The target is a bacterial Nif11 domain-containing protein: MITKKTTAEKIEAYLHHETTLAQLVEWSENAMQEGDFDLKDATAISSVISRLGVADVKTFGLSWDECEALLHQLGYSAHVEVTAT

The starting binder is an antibody Fv, with each chain numbered sequentially: VH: QVQLQQSGPGLVKPSQTLSLTCGISGDSISSSSSAWNWLRQSPSRGLEWLGRTLYSGDVENDYAVSMKSRITINPDTSRNQFSLQLNSVTPEDTAVYYCARYTFSKDVKGAVYMDVWGRGTLVTVSS VL: QSVLTQPPSASGTPGQRVTISCSGSSSNIGANAVNWYQQVPGKPPKLLIYYNNKRPSGVSDRFSGSKSGTSASLAISGLQSEDEADYYCEAFDYSLNEYVFGGGTKLTVL

Predicted structure:
């Protein structure tokens, strides 16, 4: 089952460098072909996954601003903290 | 094929409860691929989504924010139908009420729409 | 007020092309696919276009849809008297967490 939460977790993993852009795109393509979307949120999930699935064909890939916008569409927010080392 | 059959009174007095029922033939109310909706339509407000019931493990109900304090939608698996109750009605609740099935497209992954509608029930709220 | 904005009326003569606009925001049309419904007087709405530009089985190819930015458009080519109806756009709004509709456009065939 693909949900708002599971989709957001994939974006989060990419932002934390736990997965590559190529892995995110591959997941998104497989989800579009074979995934079961949660009916109640299907429009939001489909819109986000469709954008993720073409992230590797843009000149600059997937920017921070784009990730933040996609997370917002899924009902999440993201922010960055910078701390002294 | 799938058909929705609406029933219920067309006249309700102010402050009372509006109660409608939608019967389903050709599909099951407990289908995991369908959500069952109530909408209404008036000249002043156009088409307005009121809420839905669906099965995802258990019954899940979602209501429009503006309606949450007054609305209840109840599924009935034994009769394969679902009901609308709207409390404390005023003349502004006068509308044609529709039930509709919301389902996945067969062709486009994740695309959803209301593909089957009931015939509509005019409900007038008046003394 | 409807969340999505449509002109209240449109008109054309038989054989002409008519477009009906639907204006929304970044939280609805800008992010999500648009559906269109046709409503003939006295009948319930009927799905006409889904996912911006797809036609369900049984809908004439004279109907087409498009979306750009936060706006959507329904086009009807080869206008016929049977096209006289009300037309509604619909999209999911992720800020409201609701499905939202346009106010409807009454199409008159002259």

The site is mostly helical, including target M32 to E34, L39, K40, T43, S46 and S47, with G35, F37 and D38 in a loop. The heavy chain meets the stretch from M32 to A42, while the light chain covers T43 to S47 and reaches H72 and Q73. All structures here, and all gains, losses and ties, are computed rather than measured. Each variant is compared with the working design, the best so far.

Q: Heavy-chain R52 lies against target K40, heavy-chain Y102 grazes L39 and T43, and light-chain Y51 hydrogen-bonds to S46. What follows from R to Y at position 52, Y to L at 102 and Y to N at 51?

A: The variant ranks lower and cannot be placed reliably. Asparagine may be too short to reach S46, but any of the substitutions could be responsible.

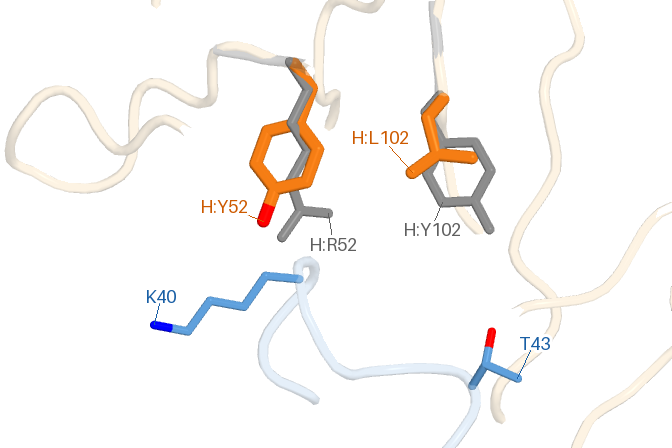
Heavy-chain Y102L and R52Y on the earlier pose near target K40 and T43, with old side chains gray, new ones orange and the target blue. The close-ups each come from a single predicted structure, whose polar contacts are dashed; some don't hold up in repeat predictions, and the text doesn't count them.

Q: What about heavy-chain R to Q at position 52 and E to Y at 60, with light-chain Y to L at 94? R52 touches target K40, E60 forms a salt bridge with it, and Y94 rests on H72 and Q73.

A: Predicted affinity is lower, and the pose is uncertain. Tyrosine cannot supply the negative charge that pairs with K40, which is one possible cost.

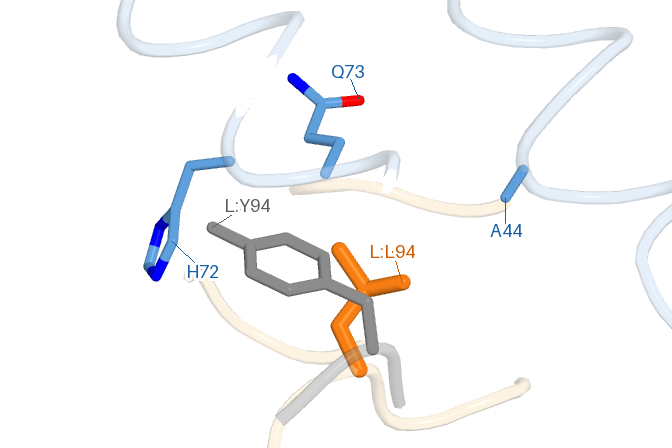
Light-chain Y94L on the earlier pose, with target A44, H72 and Q73.

Q: Heavy-chain S34 brushes target L39, and light-chain K54 has no lasting contact. How does S to P at position 34 fare with K to R at 54?

A: The pair comes out behind in the prediction, with no dependable pose. The sparse original contacts do not explain why.

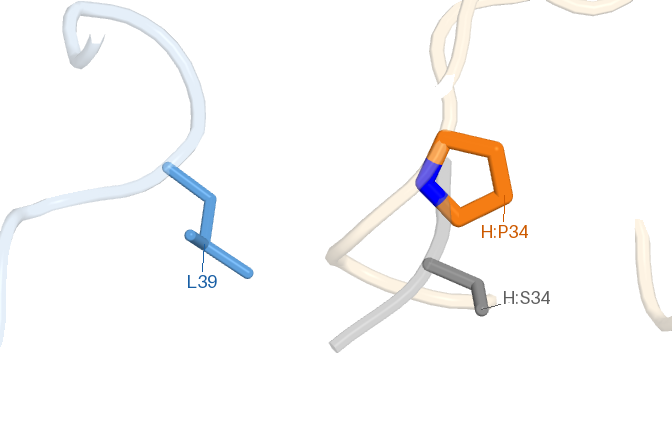
Heavy-chain S34P beside target L39.

Q: What if the heavy chain takes S to I at position 34, beside target L39, and K to S at 109? K109 lies along target M32, G35 and F37 and hydrogen-bonds to the G35 backbone.

A: This is computed to be unfavorable, and the binding position is unresolved. Serine probably cannot span the surface that lysine covers, though the bulkier I34 may also contribute.

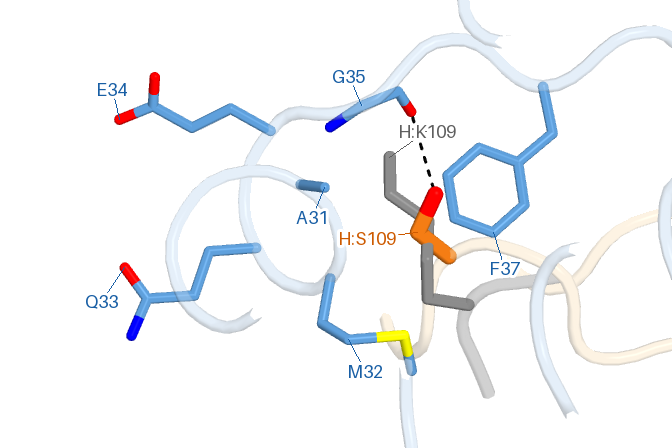
Heavy-chain K109S with target M32, G35, F37 and their neighbors.

Q: Heavy-chain R to Y at position 52, against target K40, now accompanies light-chain N to V at 32 and Y to K at 94. N32 touches target T43 and hydrogen-bonds to S47, while Y94 meets H72 and Q73. What happens?

A: The variant ranks lower, without a trustworthy pose. Valine's side chain cannot hydrogen-bond and lysine lacks tyrosine's flat ring, so several losses are plausible.

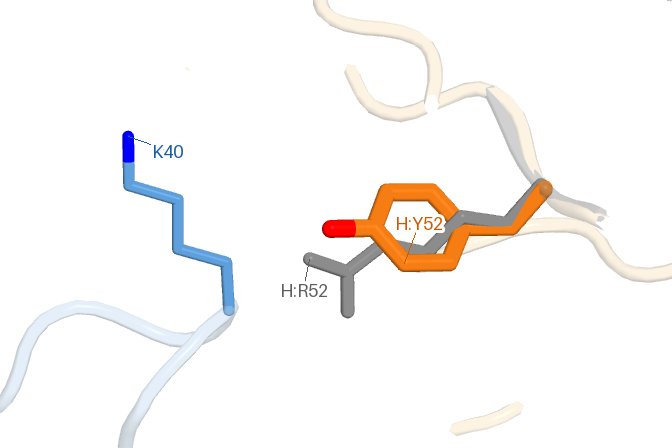
Heavy-chain R52Y on the earlier pose, with target K40.

Q: In the third heavy-chain loop, Y102 grazes target L39 and T43, while A111 and Y113 make no steady contact. What comes of Y to E at position 102, A to L at 111 and Y to V at 113?

A: Predicted affinity is higher, and this becomes the working design. None of the new residues holds a target contact. Heavy-chain L54 gains packing on L39, K109 trades F37 for Q33 and E34, and F104 loses F37 and A42. The substitutions may together reseat the loop.

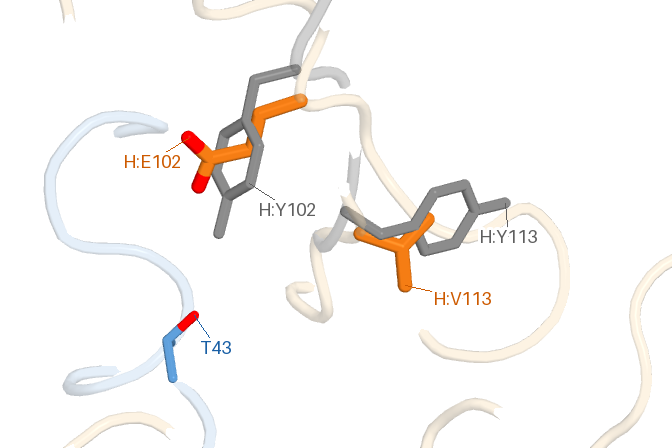
Heavy-chain Y102E and Y113V, with target T43.

Q: Neither heavy-chain V108 nor light-chain K54 steadily touches the target. How do V to I at position 108 and K to R at 54 perform?

A: They come out ahead in the prediction, and both are carried forward. Each preserves its chemistry, hydrophobic or positive, and neither gains a lasting contact, so the benefit is unexplained.

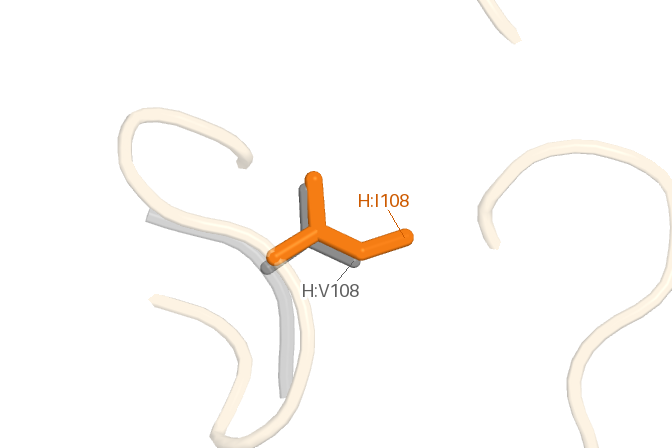
Heavy-chain V108I, with no target residue close enough to draw.

Q: Heavy-chain A35 skims target L39, heavy-chain S56 hydrogen-bonds to D38, and light-chain F92 presses on T43. What is the effect of A to G at position 35, S to P at 56 and F to Y at 92?

A: The variant ranks far lower and has no reliable placement. Proline removes the hydroxyl available to D38, and tyrosine adds one where a plain ring may fit better.

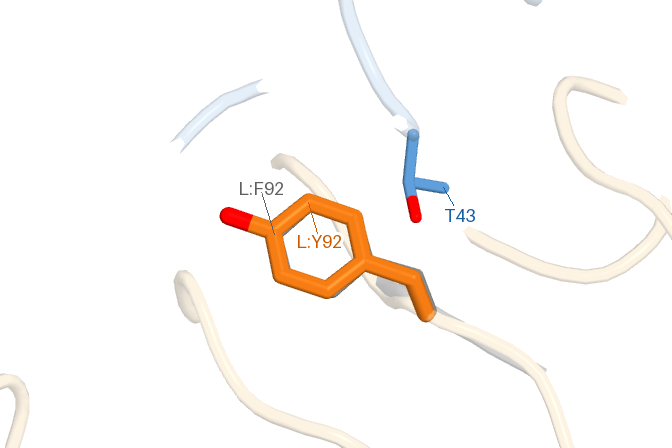
Light-chain F92Y on the earlier pose, with target T43.

Q: What about heavy-chain L to N at position 54 and G to A at 110? L54 packs against target L39 and K40, and G110 lightly touches F37, A42, T43 and S46.

A: Predicted affinity is much lower, with the pose in doubt. Polar asparagine probably suits L39 poorly, and even a methyl group at 110 could crowd the target.

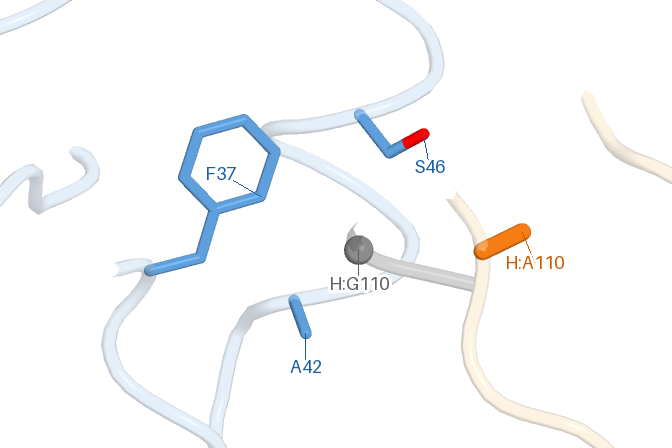
Heavy-chain G110A on the earlier pose, with target F37, A42 and S46.

Q: Heavy-chain F104 sits on target L39, and light-chain Y94 on H72 and Q73. How does F to L at position 104 do with Y to D at 94?

A: The pair is computed to be strongly unfavorable, and no convincing pose emerges. Both substitutions remove an aromatic ring, so lost packing surface is a plausible cause.

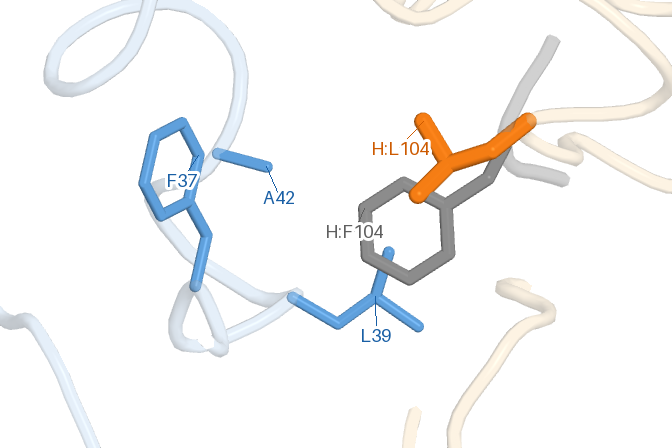
Heavy-chain F104L on the earlier pose, with target F37, L39 and A42.

Q: Heavy-chain S105 and K106 have no stable target contacts. What follows from S to A at position 105 and K to P at 106?

A: The variant ranks higher and becomes the working design. Neither new residue engages the target, but heavy-chain F104 regains F37, I108 reaches M32 and S56 meets K40. Heavy-chain R52 loses its packing on K40, and K109 gives up M32 packing and its G35 hydrogen bond. Proline restricts the backbone and may, with alanine, favor a loop shape that fits.

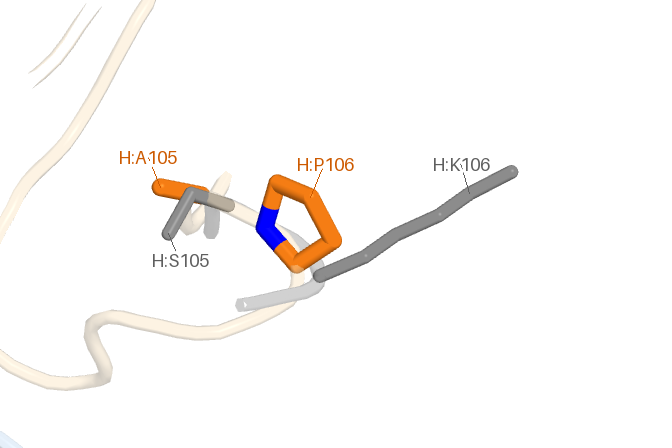
Heavy-chain S105A and K106P, with the old binder laid onto the new pose and no target residue close enough to draw.

Q: What happens with heavy-chain I to V at position 29 and Y to F at 55, neither of which steadily touches the target?

A: Predicted affinity is about unchanged, so the working design stays. The new residues also lack contacts, suggesting that the lost methyl and hydroxyl groups matter little.

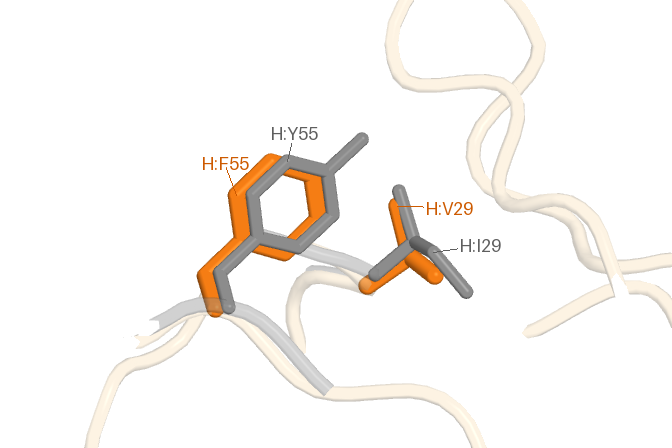
Heavy-chain I29V and Y55F, with no target residue close enough to draw.

Q: Heavy-chain F104 now covers target F37, L39 and A42, while light-chain N32 packs against S47 and hydrogen-bonds to it. What of F to Y at position 104 with N to S at 32?

A: This comes out far behind in the prediction. Y104 hydrogen-bonds to the F37 and L39 backbone but keeps packing only on L39, and S32 retains just its hydrogen bond. Heavy-chain K109 loses a backbone bond to Q33, while light-chain A31 and F92 lose R51 and S47, respectively. The new hydrogen bonds apparently cannot repay the lost fit.

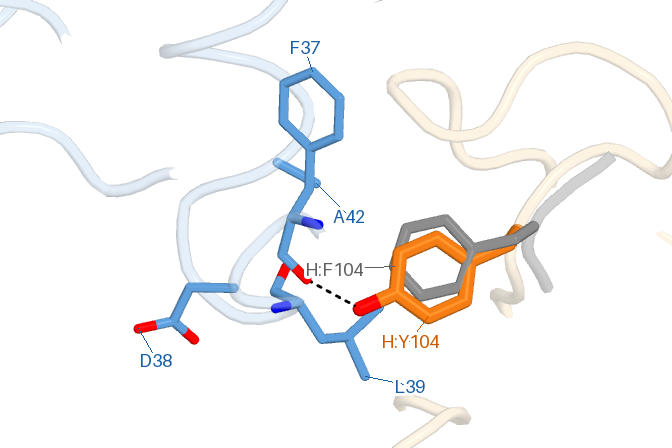
Heavy-chain F104Y with target F37, D38, L39 and A42.

Q: What if light-chain N to S at position 32, facing target S47, joins heavy-chain E to W at 60 and F to V at 104? E60 touches target K40, and F104 the hydrophobic F37, L39 and A42.

A: The variant ranks far lower, and its placement is unclear. Valine may underfill the hydrophobic patch, while tryptophan brings bulk and no charge to K40.

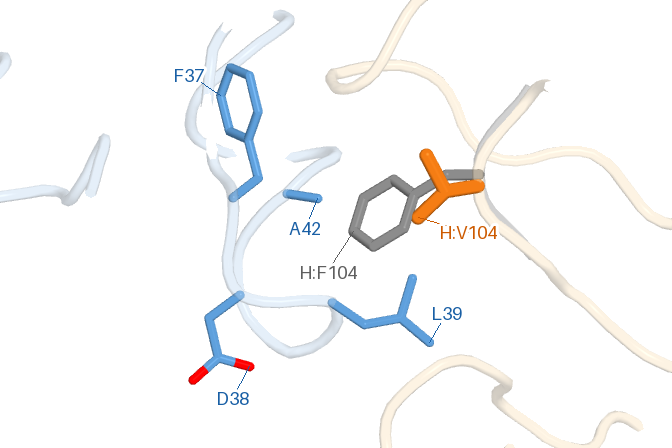
Heavy-chain F104V on the earlier pose, with target F37, D38, L39 and A42.

Q: How does heavy-chain S to P at position 34, at the edge of target L39, fare with light-chain P to A at 56, which has no steady contact?

A: The effect is computed to be neutral, and neither is kept. P34 still only brushes L39, and A56 makes no contact. Proline's earlier setback therefore seems to depend on the surrounding sequence.

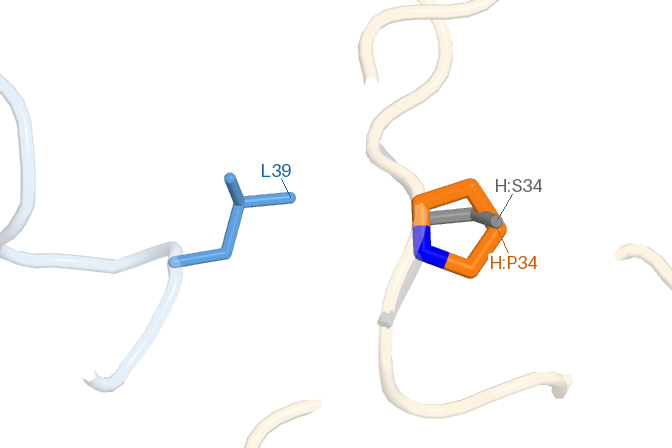
Heavy-chain S34P next to target L39.

Q: Heavy-chain E60 rests against target K40, and light-chain F92 against T43 and S47. What results from E to S at position 60 and F to R at 92?

A: Predicted affinity falls sharply. S60 still touches K40, but R92 keeps only T43, and heavy-chain I108 and light-chain Y51 both lose M32. Removing a negative charge near K40 or replacing a rigid ring with a flexible cation could unsettle the wider interface.

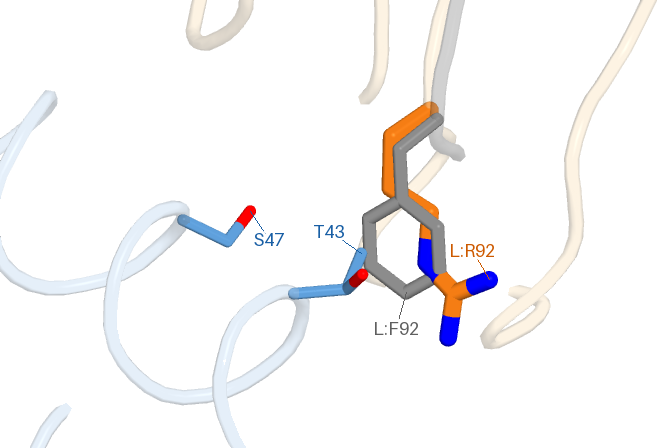
Light-chain F92R with target T43 and S47.

Q: What about pairing heavy-chain I to V at position 29, which lacks target contacts, with S to P at 34, which grazes target L39?

A: The variant ranks about level and is not adopted. Contacts at both positions are unchanged, and light-chain Y99 gains packing on T43 without evident benefit.

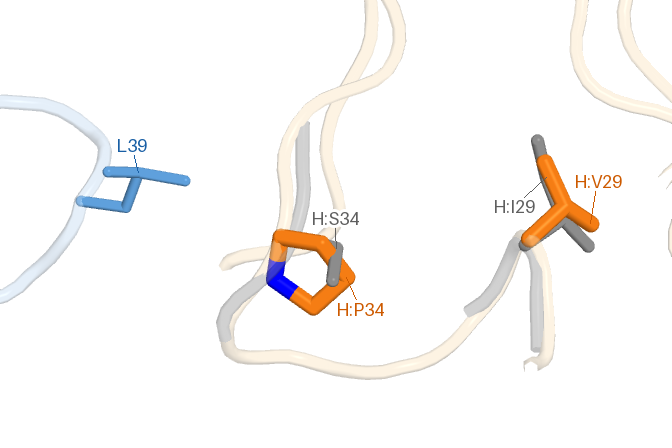
Heavy-chain S34P and I29V, with target L39.

The best design carries heavy-chain Y102E, S105A, K106P, V108I, A111L and Y113V, plus light-chain K54R. It ranks far higher than the start, with a moderately confident predicted interface.

Its sequence is: VH: QVQLQQSGPGLVKPSQTLSLTCGISGDSISSSSSAWNWLRQSPSRGLEWLGRTLYSGDVENDYAVSMKSRITINPDTSRNQFSLQLNSVTPEDTAVYYCARETFAPDIKGLVVMDVWGRGTLVTVSS VL: QSVLTQPPSASGTPGQRVTISCSGSSSNIGANAVNWYQQVPGKPPKLLIYYNNRRPSGVSDRFSGSKSGTSASLAISGLQSEDEADYYCEAFDYSLNEYVFGGGTKLTVL

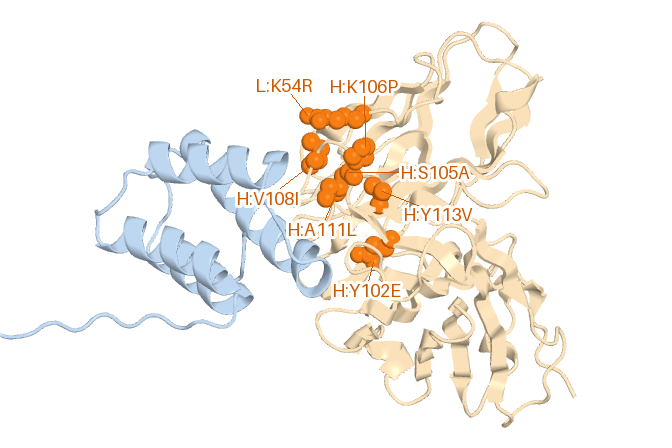
The final complex, with the target pale blue, the binder pale orange and changed side chains as orange spheres.

The predictions favor hydrophobic cover for target F37, L39 and A42, supplied by heavy-chain F104, with L54 and A35 also on L39. Target M32 takes packing from heavy-chain I108 and light-chain Y51. Around target D38 and K40, the favored heavy-chain set is a hydroxyl at S56, a hydrogen-bond donor at R52 and an acid at E60. Heavy-chain K109 and the small G110 form backbone hydrogen bonds to the M32 and Q33 stretch. On the light chain, F92 provides a plain ring for target T43 and S47, N32 an amide for S47, and A31 and Y94 packing for R51.

Substitutions always come in groups here, so individual preferences remain inferences. Even so, the predictions argue against shrinking heavy-chain F104, adding polar groups to it or to light-chain F92, or replacing the polar partners of target K40 and S47. They favor keeping these anchors and adjusting nearby residues with little direct contact, especially in the third heavy-chain loop.